User: How does an antibody grip a surface that mixes exposed strand backbone, hydrophobic patches and long charged side chains? My target is a DUF4177 domain-containing protein from Hoylesella.

Target: MQQKVITIAKRFQAVDQYYLNLDSITKDINDKGWIIKQIISTSFEHQPFGQEARYPVLAVTLLIEHP

Starting Fv: VH: EVQLVESGGGVVQPGGSLRLSCVASGFDFIFIDMNWVRQAPGKGLEWVAFVHLDGKTKYYAESVRGRFTISRDDSKNTVFLQMDSLRPEDTAIYYCAKLPPVGGYFLAETEDDHWGQGTLVTVSS VL: QSALTQPASVSGSPGQSITISCTGTTSNMGGGNYVSWYQQHPGKAPKAIIFDDRLLPSGISNRFSGSKFGNTASLTISGLQAEDEADYYCAAYLGSSRLLFGGGTKVTVL

Co-folded model of the target and the binder:
Amino acid sequence: MQQKVITIAKRFQAVDQYYLNLDSITKDINDKGWIIKQIISTSFEHQPFGQEARYPVLAVTLLIEHP
Amino acid sequence: EVQLVESGGGVVQPGGSLRLSCVASGFDFIFIDMNWVRQAPGKGLEWVAFVHLDGKTKYYAESVRGRFTISRDDSKNTVFLQMDSLRPEDTAIYYCAKLPPVGGYFLAETEDDHWGQGTLVTVSS
Amino acid sequence: QSALTQPASVSGSPGQSITISCTGTTSNMGGGNYVSWYQQHPGKAPKAIIFDDRLLPSGISNRFSGSKFGNTASLTISGLQAEDEADYYCAAYLGSSRLLFGGGTKVTVL
């Protein structure tokens, strides 16, 4: 049994609805023989810079396990 | 530290074959799509091939379709480019690359692009 | 066949702003195709400076900005500096996986 912590993120355009759909990443994890055991945390961060355009990041940290 | 290291370039005659390798380290390779991009001497960049993290979904530039095959071995963190029926116009530096995301998700430690140093392939008679 | 069109060269003086154009067709640029921009110094591998039309990778100066209108994407470098002298390539995604590069633009800082 192996465990690994990974963080999945998406950077959004200014007009996007800030939503992270994990369906495809869950499939990719399962296809590699890993399972998601726990969602450890979520975070949301605005990228600081001088332009008015905002490029926020939504991230999810996962505990994954390979039986 | 993320590293991509290409090998397998060399000099070959037209019609010959070469196999390029690219060993990755410093990130979770099994969750990353990989690309080959080439640059002929004094010329611009040309995308060559793509392999999805599933190891099955692959795309090729029209210029190499039917002659080149991309593959990956996740147990060795390695991506390959098998080049058959080589032509003089295939002469280039070949880079393996993890490119920036396209509207999708990414592993946080690998948002930036990463490129190898390139390996030179010369096809001449 | 279907390379994106960039000017061969663009020049500017330190502190000025320059803009590099990248023009394609409706099918490879105007149909919602995401654009990325790459900087390449001589003898070095390329490095992405813009992805998804206008987003900056971590560590890239906000002096770089990207935009797109119709079949033309643009890269603007403000506050031009000597280290900005390099080749710049646009690229457009055909879907999410295939990539088409422009011919490249040599930027000279006078």

Expert: It has to pair with the backbone, cover the nonpolar surface and accommodate the charges. All structures and binding changes here are computed predictions, not laboratory measurements. Binder residues carry HC or LC for heavy or light chain, numbered sequentially along each; unprefixed residues are the target's. The baseline is the best design so far.

User: What does HC F31N/LC Y34F/LC L56F do? HC F31 rests against I29, K32 and I64, while LC Y34 grazes Q13 and LC L56 grazes R11.

Expert: This mutant is predicted to bind far worse. It cannot be placed reliably, but a small polar asparagine plausibly covers those isoleucines poorly.

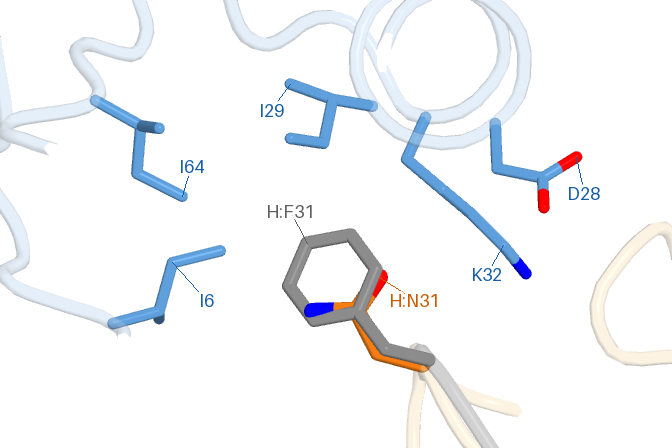
HC F31N on the baseline pose near I29, K32 and I64, with the old side chain gray, the new orange and target residues blue. In every panel, a dashed line is a polar contact in that particular model; the text goes by what most predictions agree on, which may be fewer bonds.

User: And HC I30F/G103V/Y105R? HC I30 contacts K32, HC G103 makes a backbone hydrogen bond to K10, and HC Y105 covers I8 and I25 while hydrogen-bonding to D28.

Expert: A large loss of affinity is expected, with no dependable pose. Arginine may suit the isoleucines poorly, or either bulkier hydrophobic substitution may crowd its loop.

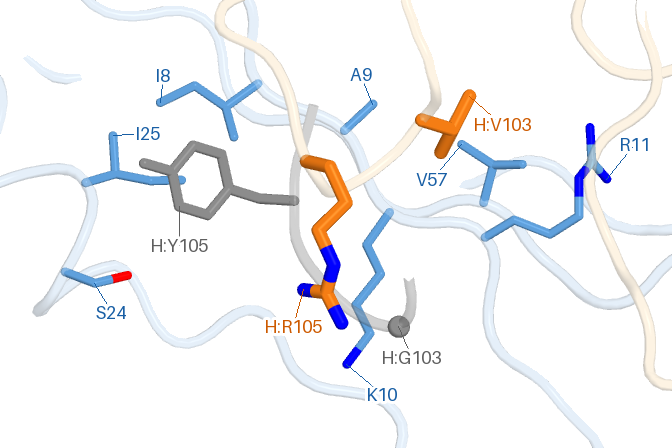
HC G103V/Y105R near I8, K10 and I25.

User: What about HC G103I/HC Y105F/LC L56V, where the old residues meet K10, the I8, I25 and D28 patch, and marginally R11?

Expert: It is predicted to be deleterious, and its placement is uncertain. Losing glycine's flexibility or the tyrosine hydroxyl could each contribute.

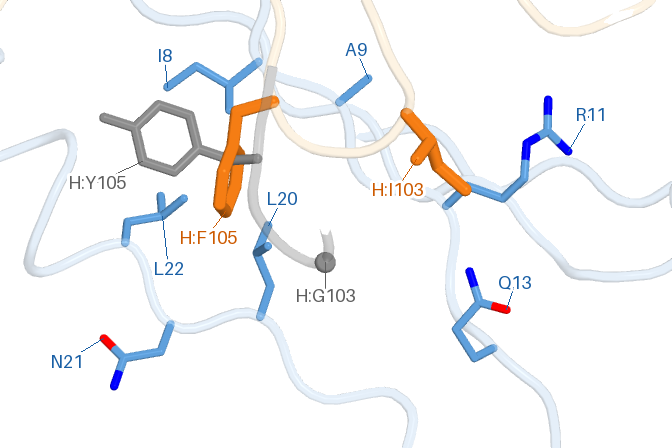
HC G103I/Y105F near I8, A9 and L20.

User: How does LC Y34W/R54K fare? LC Y34 only brushes Q13, and LC R54 lies against Q13 and Y55.

Expert: The pair is predicted to be neutral, so the baseline stays. Tryptophan spreads across R11, F12, Q13 and Y55, while lysine keeps Y55 but loses Q13, as do LC D52 and LC L55. Gains and losses may cancel.

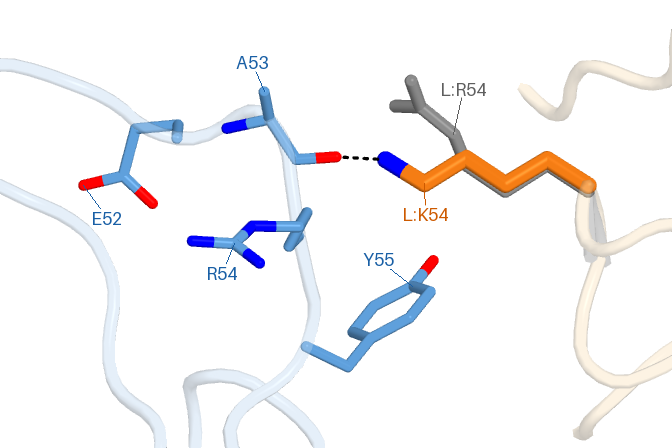
LC R54K near E52, A53 and Y55, with the old binder laid onto the new pose.

User: Consider HC L53N/Y105I. HC L53 sits against the helix at D28 and K32, and HC Y105 spans I8, I25 and D28.

Expert: Affinity is expected to stay about the same, and neither substitution is kept. Isoleucine contacts I8 and L20, while asparagine hydrogen-bonds to D28, perhaps replacing the bond the tyrosine supplies.

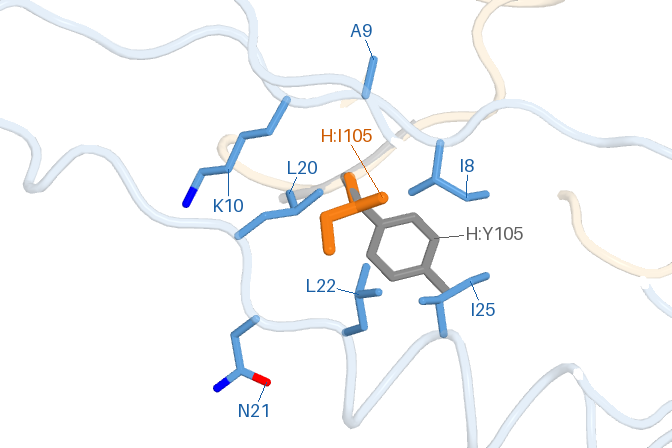
HC Y105I near I8, L20 and I25.

User: And HC Y105A/F106L? Next to that same tyrosine, HC F106 pairs its backbone with A9 and leans on A9 and K10.

Expert: The mutant is predicted to bind worse. Its contacts are uncertain, though removing both rings probably leaves CDR-H3 less surface to bury.

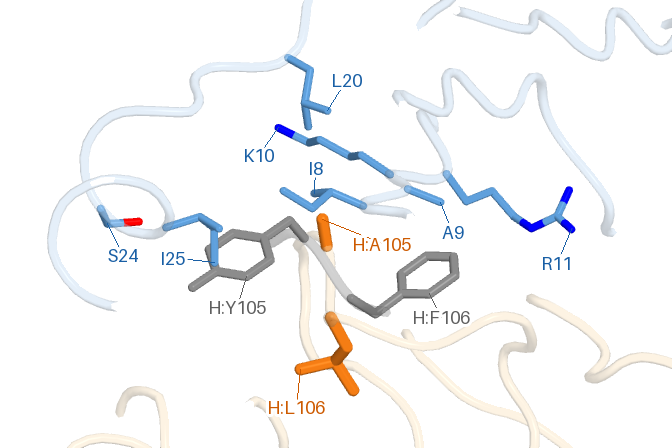
HC Y105A/F106L near I8, A9, K10 and I25.

User: What of HC F31N/LC P57Y? The phenylalanine covers I29, K32 and I64; the proline has no consistent contact.

Expert: This is predicted to be strongly deleterious, without a trustworthy pose. Both mutants containing HC F31N fare badly, suggesting the ring matters, although neither isolates it.

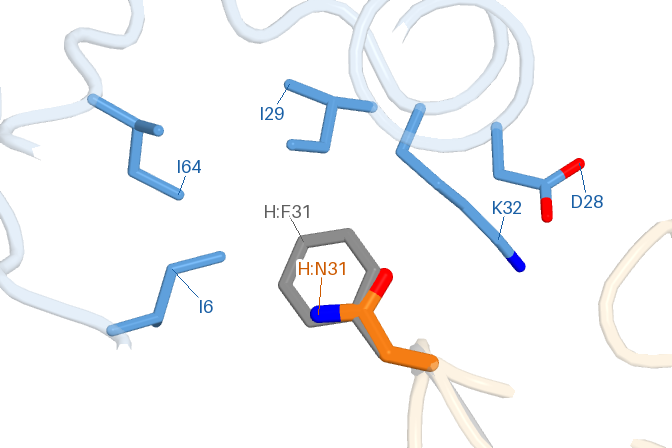
HC F31N on the baseline pose near I29, K32 and I64.

User: How about HC F31Y/LC L55Y? That changes the same ring, plus a leucine touching R11, Q13 and Y55.

Expert: It is expected to reduce affinity. The geometry is unresolved, but a hydroxyl may be unwelcome beside I29 and I64, or tyrosine may be too large for the leucine's place.

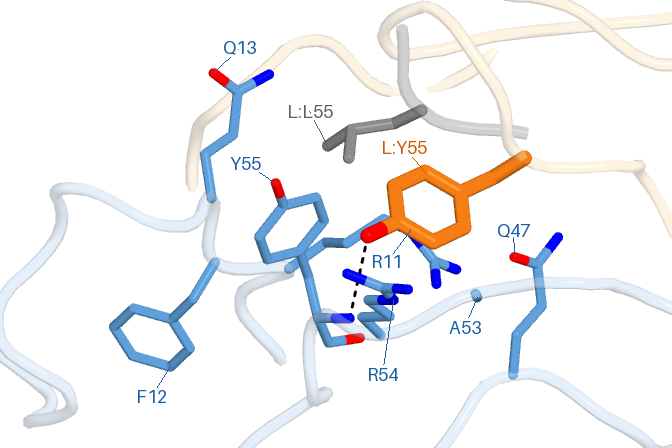
LC L55Y near R11, Q13 and Y55.

User: What does HC H52R/HC A108V/LC Y34W do? HC H52 grazes D28, HC A108 pairs backbones with T7, and LC Y34 grazes Q13.

Expert: It is predicted to be beneficial and becomes the baseline. Arginine forms a salt bridge with D28, valine preserves the T7 pairing, and tryptophan covers R11, F12, Q13 and Y55. Charge matching and broader burial probably help, but their shares cannot be separated.

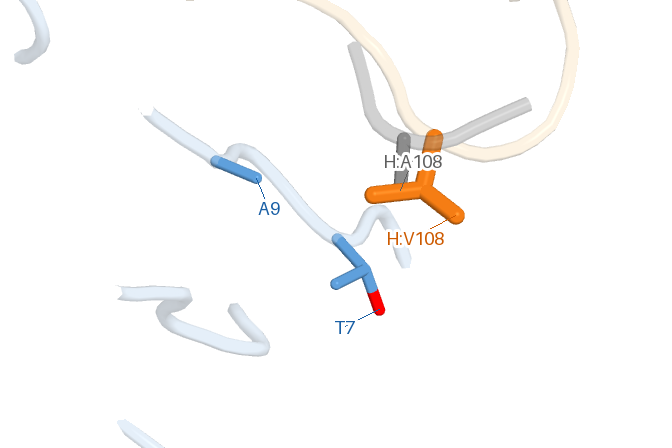
HC A108V beside T7 and A9.

User: And HC F106Y/LC D52Y? The phenylalanine lies along A9 and K10, and the aspartate now forms a salt bridge with R11.

Expert: This mutant is predicted to bind better, and both substitutions carry forward. HC Y106 keeps the same contacts, while LC Y52 rests against R11 without the salt bridge. An aromatic face may suit that arginine, though the contacts do not clearly explain the gain.

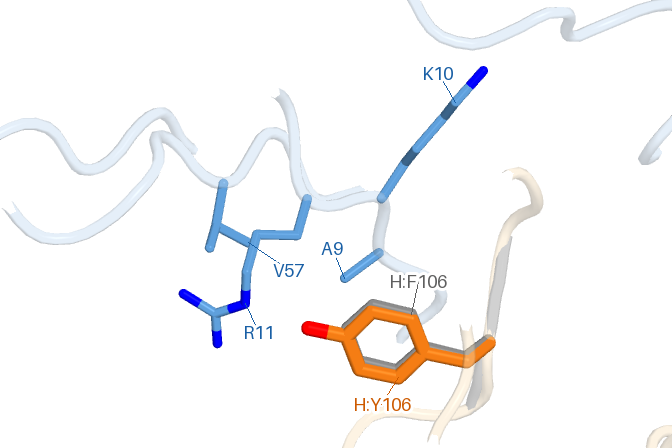
HC F106Y near A9, K10 and R11.

User: Consider HC G104K/HC Y105F/LC Y52F. HC G104 skims A9 and K10, HC Y105 meets I8, I25 and D28, and LC Y52 meets R11.

Expert: Predicted binding is far worse. HC F105 lacks the D28 hydrogen bond and shifts to A9, K10 and L20, and HC E111 loses its salt bridge to R11. The other substituted positions keep their contacts. The shifted ring, or a lysine placed near K10, could be responsible.

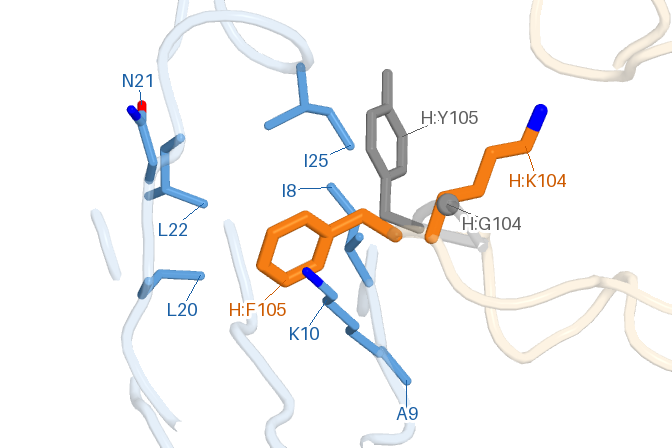
HC G104K/Y105F near A9, K10 and L20.

User: What about HC L53F/G103S? HC L53 contacts D28 and hydrogen-bonds through its backbone to K32; HC G103 just reaches K10.

Expert: The pair is predicted to be deleterious. Phenylalanine retains those contacts and serine makes no stable ones, while HC I30 loses its bond to K32 and HC F31 leaves I64. Extra bulk may displace neighbouring CDR-H1.

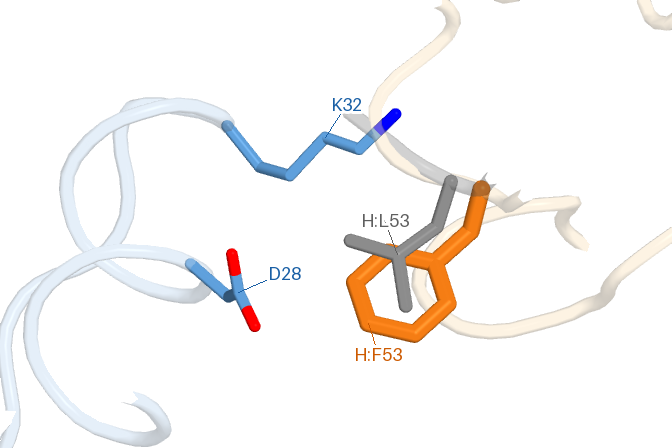
HC L53F beside D28 and K32.

User: How does HC E109G/LC D53N fare? The glutamate hardly reaches T7, and the aspartate hydrogen-bonds to Y55.

Expert: It is expected to enhance affinity and becomes the baseline. Asparagine keeps the Y55 bond, glycine has no lasting contact, and the salt bridge between HC E111 and R11 disappears. The contacts do not explain this gain; reduced negative charge or a more relaxed loop might.

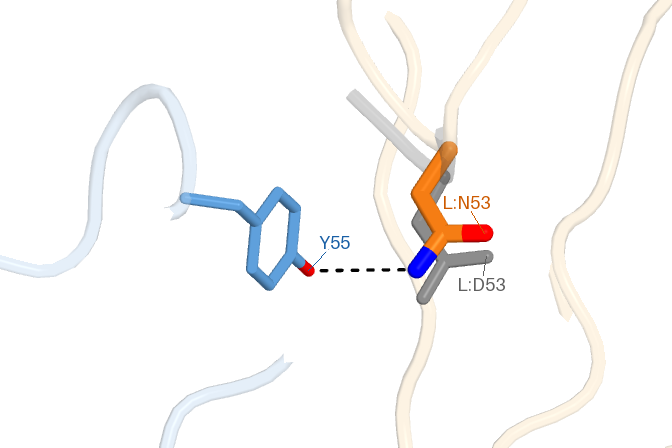
LC D53N beside Y55.

User: And HC I30E/LC W34Y? HC I30 lies against K32, and LC W34 covers R11, F12, Q13 and Y55.

Expert: That mutant is predicted to bind worse. Glutamate adds a salt bridge to K4 and a hydrogen bond to the target's W34, but LC Y34 reaches only Q13. The lost aromatic coverage seems to outweigh the new polar contacts.

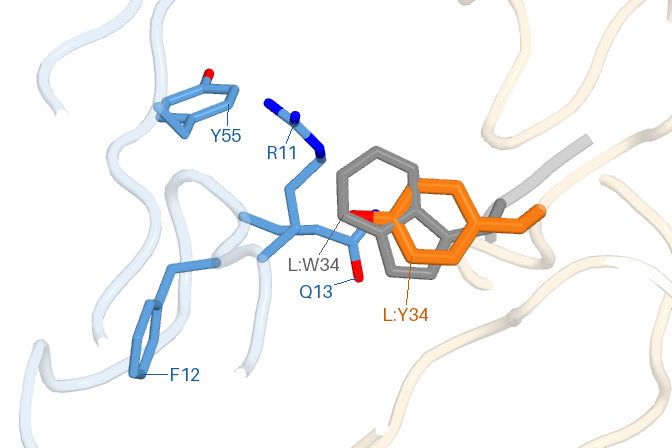
LC W34Y near R11, F12, Q13 and Y55.

User: What of HC D54S/LC W34T, changing that same tryptophan and an aspartate that brushes K32?

Expert: It is expected to reduce affinity sharply. Serine touches D31, threonine keeps only Q13, and LC G32 loses its backbone bond to Q13. This again suggests the patch favors a large ring, though the serine may contribute.

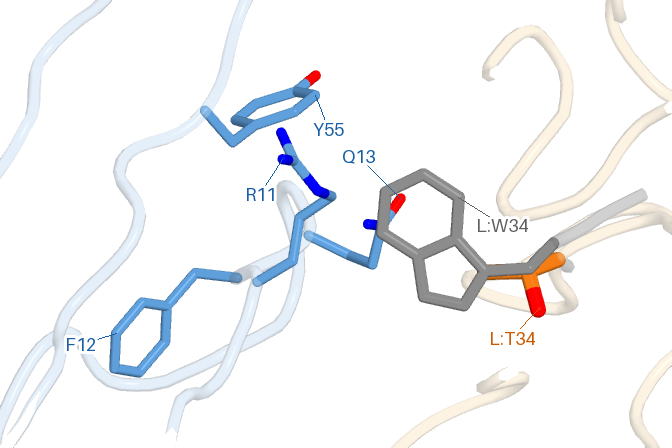
LC W34T near R11, F12, Q13 and Y55.

User: Consider HC Y105D/LC G32N/LC Y52D. HC Y105 now nestles among I8, K10, L20, N21 and I25, bonding to the N21 backbone. LC G32 bonds to Q13, and LC Y52 contacts R11.

Expert: The combination is predicted to be strongly deleterious. HC D105 only skims the target, both new LC residues lose steady contact, and LC W34 slips off F12 and Y55. A short, charged aspartate probably suits the largely nonpolar pocket around I8 poorly.

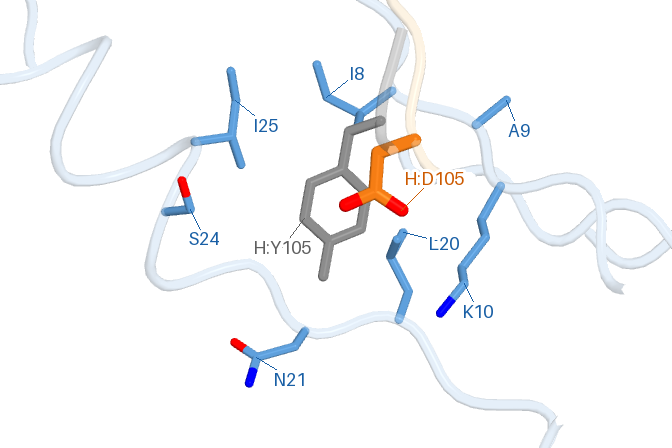
HC Y105D near I8, L20, N21 and I25.

User: And HC Y105I/Y106K? HC Y105 fills that pocket, while HC Y106 lies along A9 and K10.

Expert: Far worse binding is predicted. Isoleucine keeps I8, K10 and L20 but loses N21 and I25; lysine retains only the backbone pairing with A9. Since HC Y105I appears tolerated in an earlier mutant, suspicion falls on lysine beside the positive K10, though the backgrounds differ.

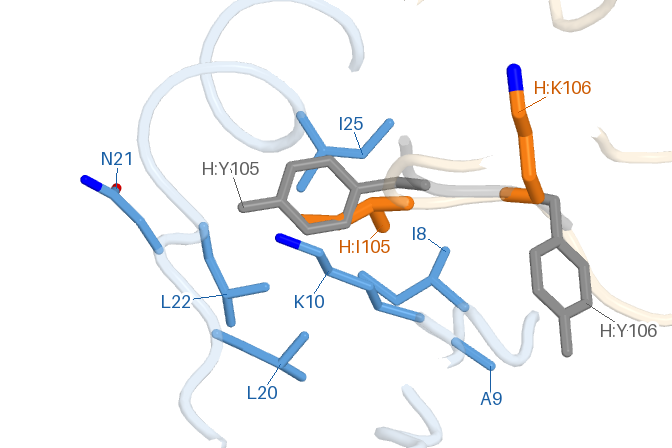
HC Y105I/Y106K near I8, A9, K10 and L20.

User: Which design is best overall?

Expert: The one carrying HC H52R/F106Y/A108V/E109G and LC Y34W/D52Y/D53N. It has a confidently modelled interface and is predicted to bind far better than the start.

Final Fv: VH: EVQLVESGGGVVQPGGSLRLSCVASGFDFIFIDMNWVRQAPGKGLEWVAFVRLDGKTKYYAESVRGRFTISRDDSKNTVFLQMDSLRPEDTAIYYCAKLPPVGGYYLVGTEDDHWGQGTLVTVSS VL: QSALTQPASVSGSPGQSITISCTGTTSNMGGGNWVSWYQQHPGKAPKAIIFYNRLLPSGISNRFSGSKFGNTASLTISGLQAEDEADYYCAAYLGSSRLLFGGGTKVTVL

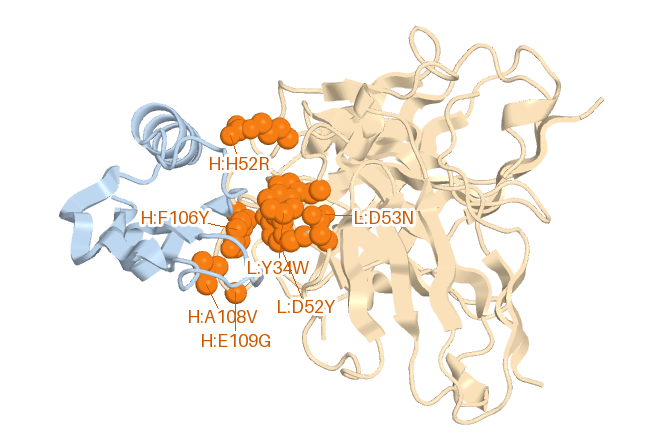
The final complex, with the target pale blue, the binder pale orange and side chains that differ from the start as orange spheres.

User: What does this target want from a binder?

Expert: The predictions favor a CDR-H3 that pairs with the target's strand, through the backbones of HC Y106 and HC V108 at A9 and T7, with hydrophobic HC L107 against I6. They favor tyrosine at HC 105 for the pocket around I8 and I25, and an aromatic at HC 106.

On the helix side, they favor phenylalanine at HC 31, arginine at HC 52 opposite D28, and the acidic HC D28 and HC D74 facing K4 and K32. On the other flank, they favor tryptophan at LC 34 across R11, F12, Q13 and Y55, tyrosine at LC 52 against R11, and a hydrogen-bonding residue at LC 53 for Y55.

They disfavor charges at HC 104 to 106, polar replacements at HC 31, larger residues at HC 103 and shrinking the tryptophan at LC 34. Because every mutant combines substitutions, each preference remains an inference.